Changes to a minibinder against Skeletonema marinoi calmodulin

The target was calmodulin from Skeletonema marinoi, possibly just one domain of it.

Target sequence: MREMGLCLNSEENYDGAFEYLSKAADLDDLEAHYQLSIMYQKGNGVEKDEQMEAYHLEVAAIAGHPKARHNLGCIEGDNGRQQRAAKHLIISASLGDDLSLDELKIEYATGRGYVSKEDFAAALRAHQAAVASMKSPQRDEAACGPMWAWVRTGDSETLGQ

Starting binder: DDLADRIAELAWELYRISNSSEDGPDSPRARRLRARALSLARRYLEIAAAQGDEDAKERLELFDAV

Here is the predicted structure of the unmutated complex.
């Protein structure tokens, strides 16, 4: 369902894409929630709706989708809530998102008081661990243990490599 | 100080432009803009560190740890 929705979205068949992604989201597909948020952000197949965008981003972010967490932080920052934006940024970077790590480095270097040294250091270590875990699945996925960097957390499908 | 403020503002501006690209955040242009933004953020820290700010020196070490 998710891949069909992604395919239809890229072909600008937005009504079909919305239907498939909505069904996938009803089954708790994190990537489907993230993609629905983009449809509401751009007004593809639905009217633009920042509240619905944020709703789907929150659902995906809580389940561990790093890009959804990053985008939620962007919304907070655009609305002037910089401490909330920094919190989302730290979480997204910790899940392995490179875009969020880059932004977090800029915030740490240039901002004042939104990101502590301890939070930044922990986010760097967590990011490195998450990235290393993603490269590991290409080589070996035999262990199904409680891996925080794989599909159940959503980061392996959403990090884009 | 005014120079440092301008450097920080430019770093954020370049980052914002990179993130709003229609080509997506992983495009070559977006990646180049982020690299420039990170370089400016590092220079901001270098200026503070050169002025004797020990906190900036520690921040720079963590900044470079990635």
């Amino acid at each position: 369902m998710r891949e069909m929705g992604l395919c239809l979205n890229s072909e600008e068949n937005y009504d079909g894409a919305f239907e498939y992604l909505s069904k996938a989201a009803d089954l708790d597909d994190l990537e489907a929630h993230y993609q629905l948020s983009i449809m509401y952000q751009k007004g593809n197949g639905v009217e633009k709706d920042e509240q619905m965008e944020a709703y789907h981003l929150e659902v995906a972010a809580i389940a561990g989708h790093p890009k959804a967490r990053h985008n939620l932080g962007c919304i907070e920052g655009d609305n002037g809530r910089q401490q909330r934006a920094a919190k989302h940024l730290i979480i997204s970077a910790s899940l392995g998102d490179d875009l969020s790590l880059d932004e977090l480095k800029i915030e740490y270097a240039t901002g004042r008081g939104y990101v502590s040294k301890e939070d930044f250091a922990a986010a760097l270590r967590a990011h490195q661990a998450a990235v290393a875990s993603m490269k590991s699945p290409q080589r070996d996925e035999a262990a199904c243990g409680p891996m925080w960097a794989w599909v159940r957390t959503g980061d392996s499908e959403t990090l884009g490599q | 100080d005014d120079l440092a403020d301008r450097i920080a503002e430019l770093a954020w501006e370049l980052y914002r432009i990179s993130n709003s690209s229609e080509d997506g955040p992983d495009s070559p242009r977006a990646r180049r803009l982020r690299a420039r933004a990170l370089s400016l953020a590092r220079r901001y820290l270098e200026i503070a560190a050169a002025q004797g700010d020990e906190d900036a020196k520690e921040r720079l070490e963590l900044f470079d740890a990635v």

Every structure and every effect on binding described here came from computation, and none was measured in an experiment.

1. With the starting binder as the template, the first variant changed A to Y at position 37, in helix 2, where the alanine had only grazed target I106. The change was predicted to destabilize the complex greatly and was dropped. No reliable bound arrangement emerged, so the tyrosine's contacts were unknown. Its large, rigid ring may not have fitted beside I106.

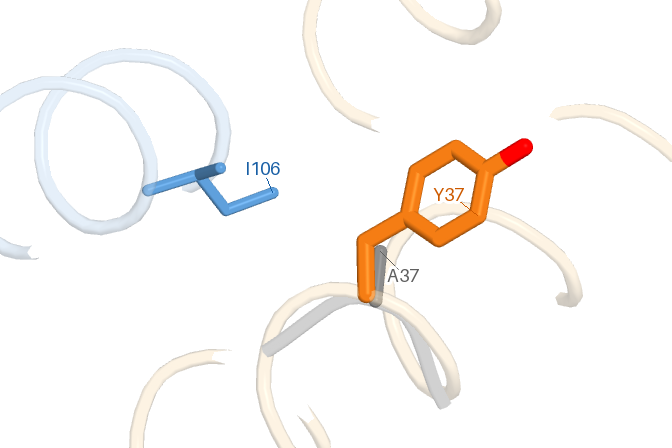
A to Y at position 37 near target I106, with the old side chain in gray, the new one in orange and target residues in blue. Throughout, dashed lines are the polar contacts of just the one model drawn; some don't hold up in repeat predictions, and the text doesn't count them.

2. Farther along helix 2, L45 rested against target A109, and this variant changed L to F at position 45. Predicted binding was much weaker, and the leucine stayed. The binder could not be placed with confidence. A contact with alanine brings the target's backbone close, which may have left too little room for an aromatic ring.

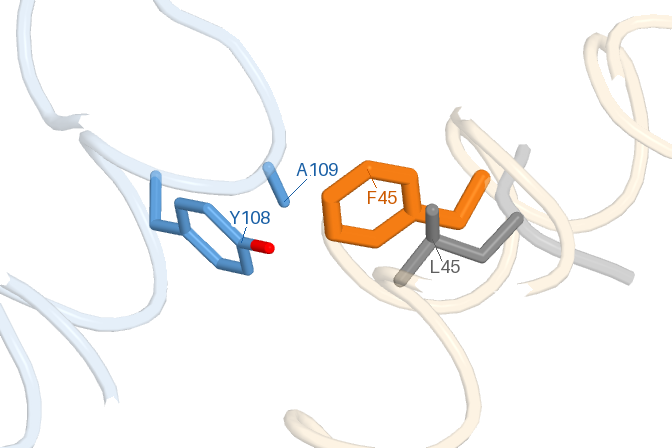
L to F at position 45, with target Y108 and A109.

3. The change of A to L at position 65, in helix 3, replaced a residue lying at the fringe of target L124 and Q128. It was predicted to be neutral and was not kept. The leucine only brushed Q128, although binder W12 picked up a contact with target R112. The added hydrophobic surface apparently found little to bury itself against.

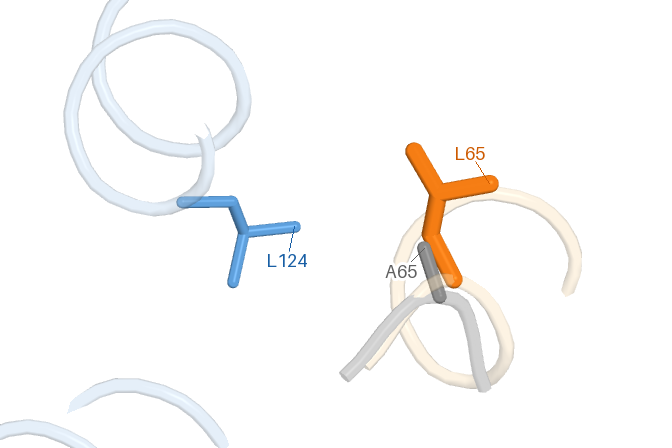
A to L at position 65, with target L124.

4. In helix 3, R59 lay against target Y108 and hydrogen-bonded to its backbone. Changing R to L at position 59 was predicted to be strongly deleterious, so the template kept its arginine. The variant had no dependable bound structure. Leucine lacks both the reach of arginine and its hydrogen-bond donors, so loss of the link to Y108 was a plausible cause.

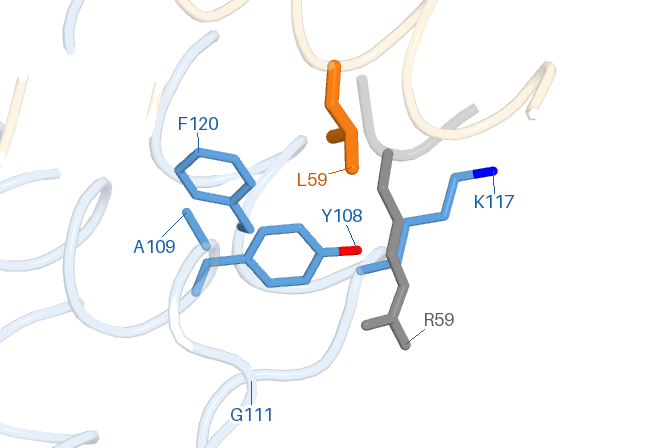
R to L at position 59, with target Y108, A109, G111, K117 and F120.

5. Next came F to W at position 63, where the helix 3 phenylalanine contacted target K105 and A109 and its backbone hydrogen-bonded to K105. Predicted binding weakened, and the change was set aside. Tryptophan touched the same target residues, but the hydrogen bond was gone. The larger ring may have nudged the binder's backbone away from K105.

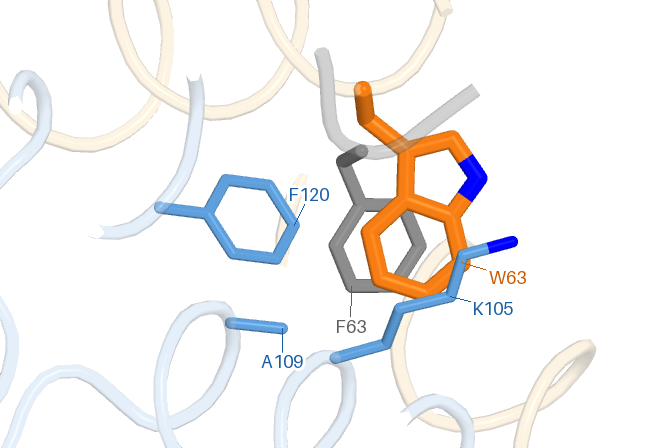
F to W at position 63, with target K105, A109 and F120.

6. In helix 1, W12 spread across target E103, I106 and E107 and hydrogen-bonded to T110. The change of W to Q at position 12 was predicted to stabilize the complex, and this variant became the template. Glutamine retained only the contact and hydrogen bond with T110. Elsewhere, binder N19 gained a hydrogen bond to target E103 and binder D26 a salt bridge to target K67. Binder A8 lost target T110, and binder Y15 lost target L99 and its hydrogen bond to E103. A smaller polar side chain may have let helix 1 and the following loop settle more favorably.

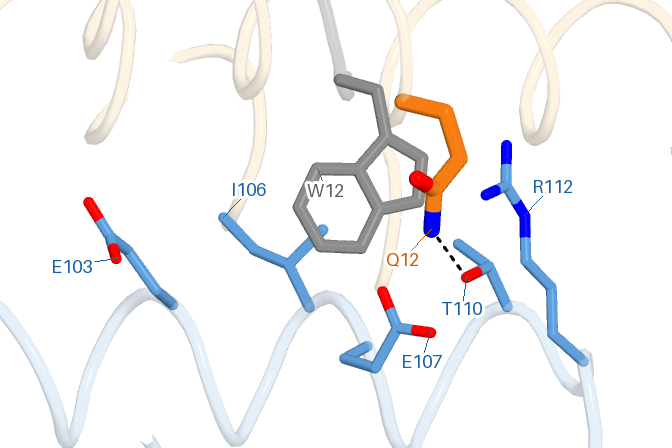
W to Q at position 12, with target E103, I106, E107, T110 and R112.

7. The loop residue D26 now formed a salt bridge with target K67, and this variant reversed its charge, changing D to R at position 26. Predicted binding was much stronger, and the arginine joined Q12 in the template. It formed salt bridges with target D97 and E157 and lay against K67, L99 and E157. Binder R59 regained its hydrogen bond to the target Y108 backbone and binder V66 reached target K105, while binder P25 lost target L99. Reaching the acidic residues and covering L99 probably outweighed the like charge of nearby K67.

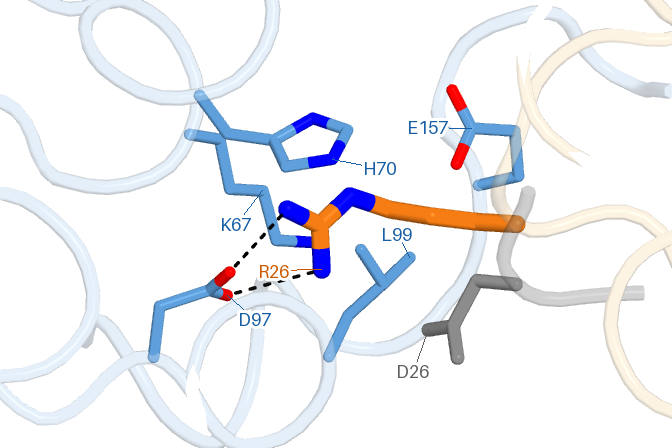
D to R at position 26, with target K67, H70, D97, L99 and E157.

8. Back in helix 2, L38 contacted target D102, K105 and I106. The change of L to Q at position 38 left predicted binding about the same and was not adopted. Glutamine held on to D102 and I106 but not K105, and binder Y15 gained a contact with target A85. This partly charged patch seemed to accept a polar side chain as readily as a hydrophobic one of similar size.

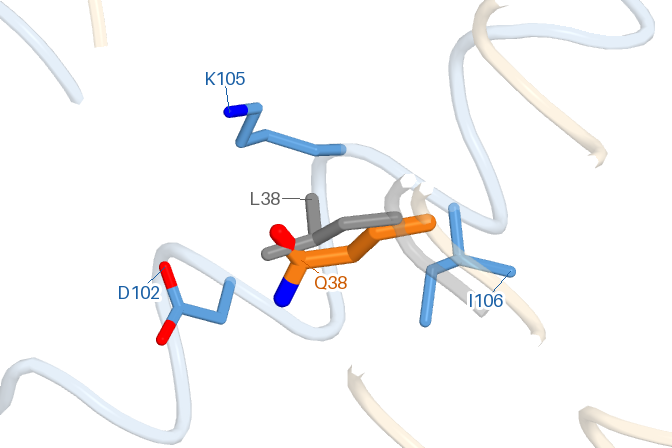
L to Q at position 38, with target D102, K105 and I106.

9. The ring of Y15, in helix 1, sat against target E103 and I106 before the change of Y to A at position 15. The substitution was predicted to be neutral, and the tyrosine was retained. Alanine lay against target G77 and D78 instead, and binder Y44 lost its contact with target T110. The switch of partners suggested that helix 1 could sit in more than one way, perhaps offsetting the missing ring.

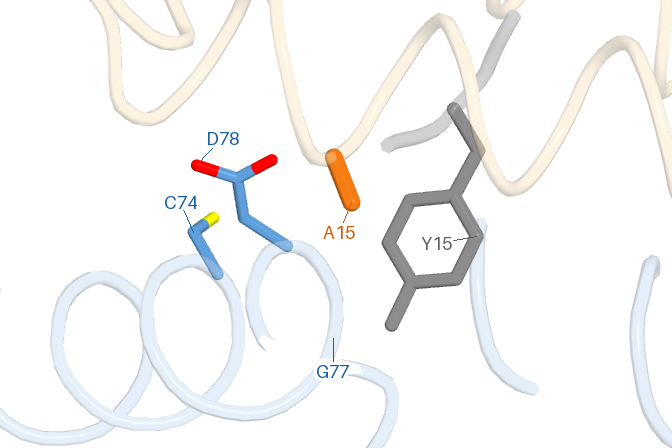
Y to A at position 15, with target C74, G77 and D78 and the old binder laid onto the new pose.

10. Near the end of helix 1, N19 touched target C74 and hydrogen-bonded to E103. Changing N to Q at position 19 was predicted neither to stabilize nor to destabilize the complex, and the template stood. Glutamine preserved both interactions and lay more closely against E103, while binder R34 lost its salt bridge to that target residue. The longer amide apparently did much the same job.

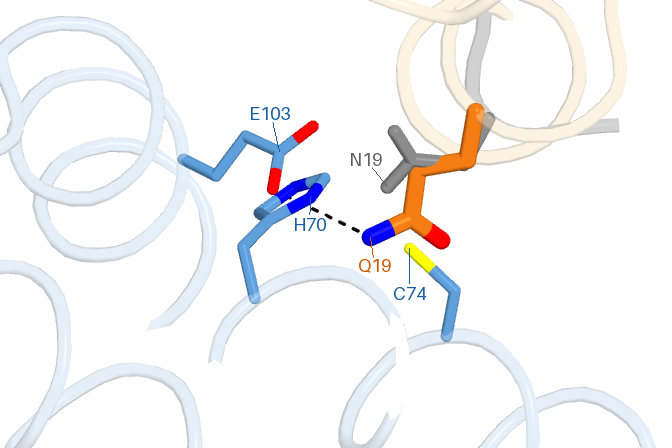
N to Q at position 19, with target H70, C74 and E103.

11. This variant changed Y to R at position 15, again replacing the ring that met target E103 and I106. Predicted binding was essentially unchanged, so the arginine was not carried forward. It touched target G77 and formed a salt bridge with E107. Binder A4 gained contacts with target T110 and R112, and binder F63 lost target A109. Together with the alanine variant, this suggested that the template did not depend on any particular side chain here.

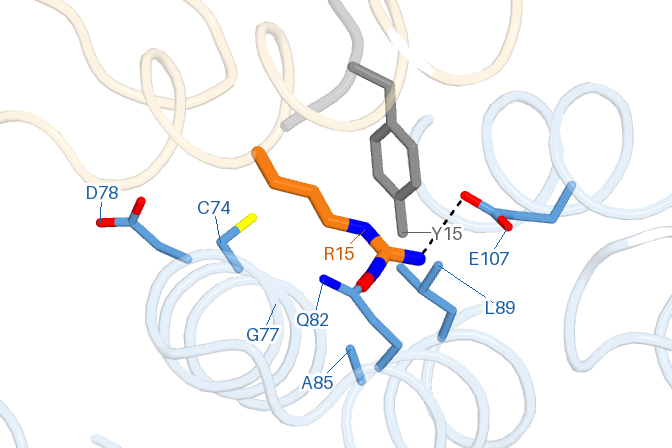
Y to R at position 15, with target C74, G77, D78, Q82, A85, L89 and E107 and the old binder laid onto the new pose.

12. In helix 2, Y44 leaned on target A109 and T110. The change of Y to H at position 44 was predicted to be beneficial and entered the template alongside Q12 and R26. Histidine made only glancing contact with A109. Binder L62 gained a contact with target K117, and binder R34 lost one with target E103. These contacts did not readily explain the gain, though a smaller ring may have let the helices seat better.

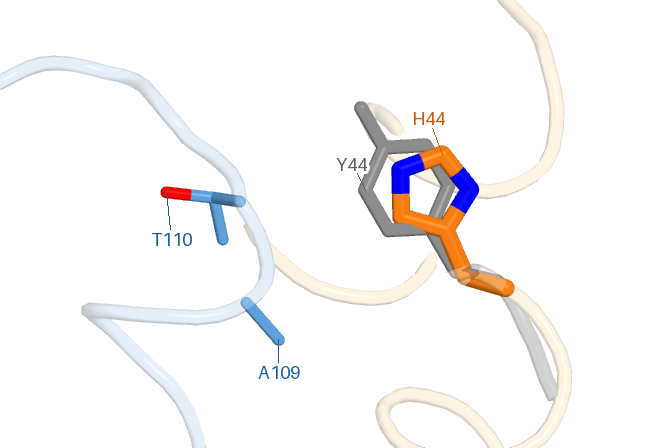
Y to H at position 44, with target A109 and T110.

13. The same site was shortened further with H to S at position 44, removing the ring that skimmed target A109. This was predicted to destabilize the complex, and histidine remained. Serine had no lasting contact with the target, and the binder shifted. Its Q12 traded a hydrogen bond to the target G77 backbone for one to T110, and its Y15 gained one to target E103. Binder I7 and L14 lost target T110 and E103, respectively. Position 44 may have acted as a spacer, with tyrosine too large and serine too small.

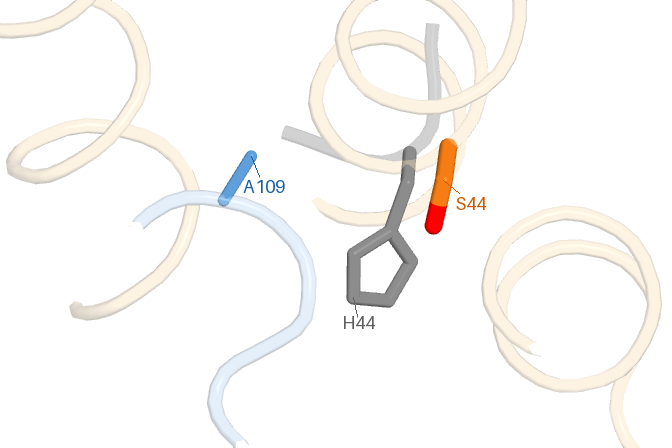
H to S at position 44, with target A109.

14. In the loop after helix 1, P25 rested on target H70. With the change of P to W at position 25, predicted binding became much weaker, and the variant was discarded. Tryptophan contacted target K67, H70 and L99, and binder Y15 reached target A85. However, binder R26 lost its contact with K67 and its salt bridge to target D97. The indole may have displaced the arginine, and removing proline may also have loosened the loop.

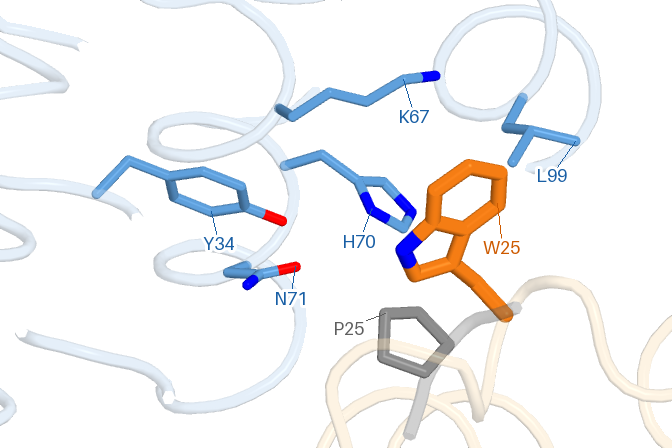
P to W at position 25, with target Y34, K67, H70, N71 and L99.

15. R16, in helix 1, lay against target D78, and this variant changed R to K at position 16. The change was predicted to be neutral and was left out of the template. Lysine made only slight contact with D78. Either the close contact mattered little or keeping a positive charge near the aspartate was enough.

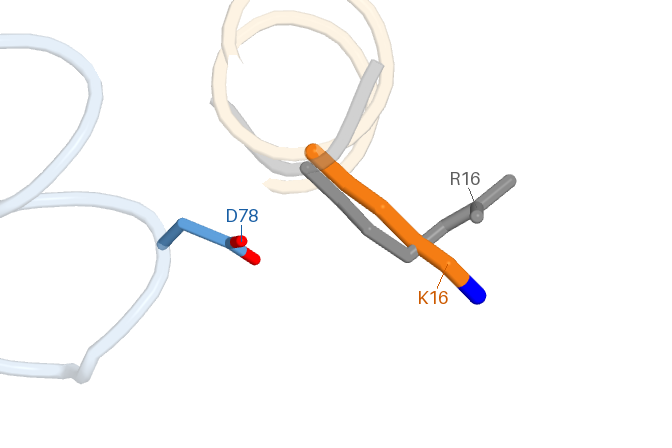
R to K at position 16, with target D78.

16. The proline resting on target H70 was replaced again, by P to G at position 25. This was predicted to be highly deleterious, and the proline stayed. Glycine merely grazed target L99. Binder S21 lost its hydrogen bonds to target K42 and K48, although binder L62 gained a contact with target L124. Since both a very large and a very small replacement fared badly, proline's restricted backbone probably helped hold the loop in its binding shape.

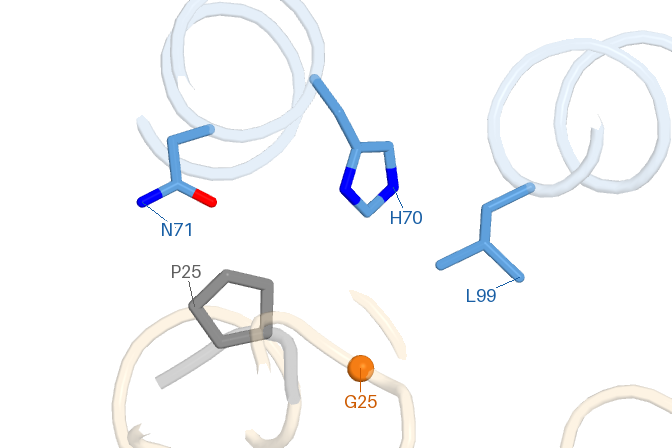
P to G at position 25, with target H70, N71 and L99.

17. At the start of that loop, S20 was just within reach of target Q41. Changing S to E at position 20 gave weaker predicted binding, and the serine was kept. Glutamate came near target K42 without forming a salt bridge, and the backbone of binder S21 lost its hydrogen bond to that lysine. Binder R16 and N19 both lost target D78, with N19 instead contacting target C74 and hydrogen-bonding to its backbone. The longer, charged side chain may have disturbed the turn out of helix 1.

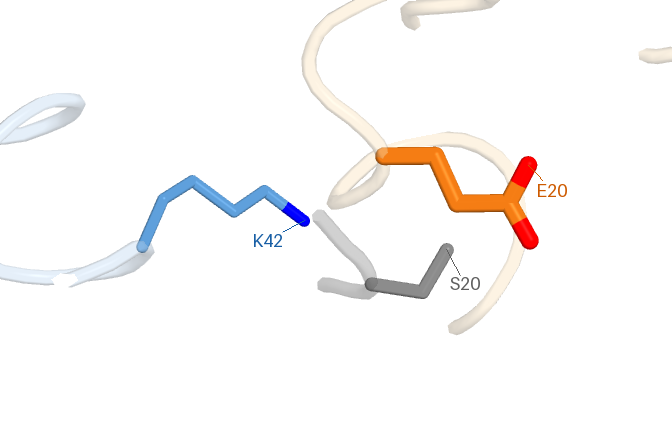
S to E at position 20, with target K42.

18. In the template, A37 of helix 2 now sat against target I106, and this variant changed A to L at position 37. Predicted binding held steady, and the change was not taken up. Leucine likewise contacted I106. Binder R34 gained a contact with target E103, while binder Y15 and R16 lost target L89 and D78, respectively. The site seemed to have room for leucine but not tyrosine, although the tyrosine had been tried on an earlier template.

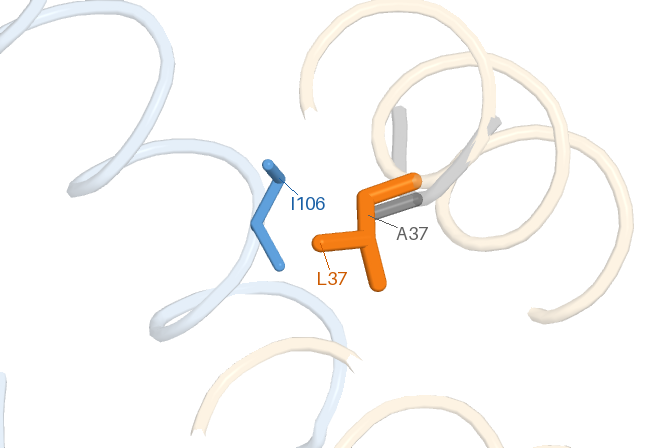
A to L at position 37, with target I106.

The best design was variant 12, which combined W to Q at position 12, D to R at position 26 and Y to H at position 44. Its predicted binding was much stronger than that of the starting binder, and its interface was modelled with confidence.

Final binder: DDLADRIAELAQELYRISNSSEDGPRSPRARRLRARALSLARRHLEIAAAQGDEDAKERLELFDAV

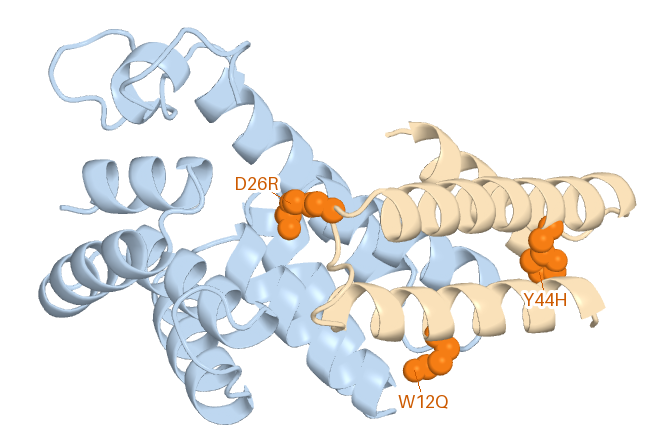
The whole final complex, with the target in pale blue, the binder in pale orange and side chains that differ from the start as orange spheres.

The predictions favored a binder that gripped the target stretch from D102 to T110 with helices 2 and 3, using side chains that fitted closely. They supported arginine at position 59 for the backbone of target Y108, phenylalanine at 63 against K105 and A109, and leucine at 45 against A109. Binder R34, E58, L62 and V66 also contributed contacts but were never varied.

In the loop, the predictions favored arginine at position 26, reaching target D97 across L99, and proline at 25 against target H70. They preferred serine to glutamate at 20, beside the hydrogen bonds from binder S21 to target K42 and K48. Moderate size was favored at position 12, where glutamine ended up hydrogen-bonded to the target G77 backbone, and at 44, where histidine outperformed both tyrosine and serine. Positions 15, 16, 19, 38 and 65 accepted the changes tried without predicted gain, as did position 37 with leucine.

The changes to avoid, on these predictions, were bulkier aromatic side chains at positions 37, 45 and 63, removal of the arginine at 59, and replacement of the proline at 25, even by a residue that touched more of the target.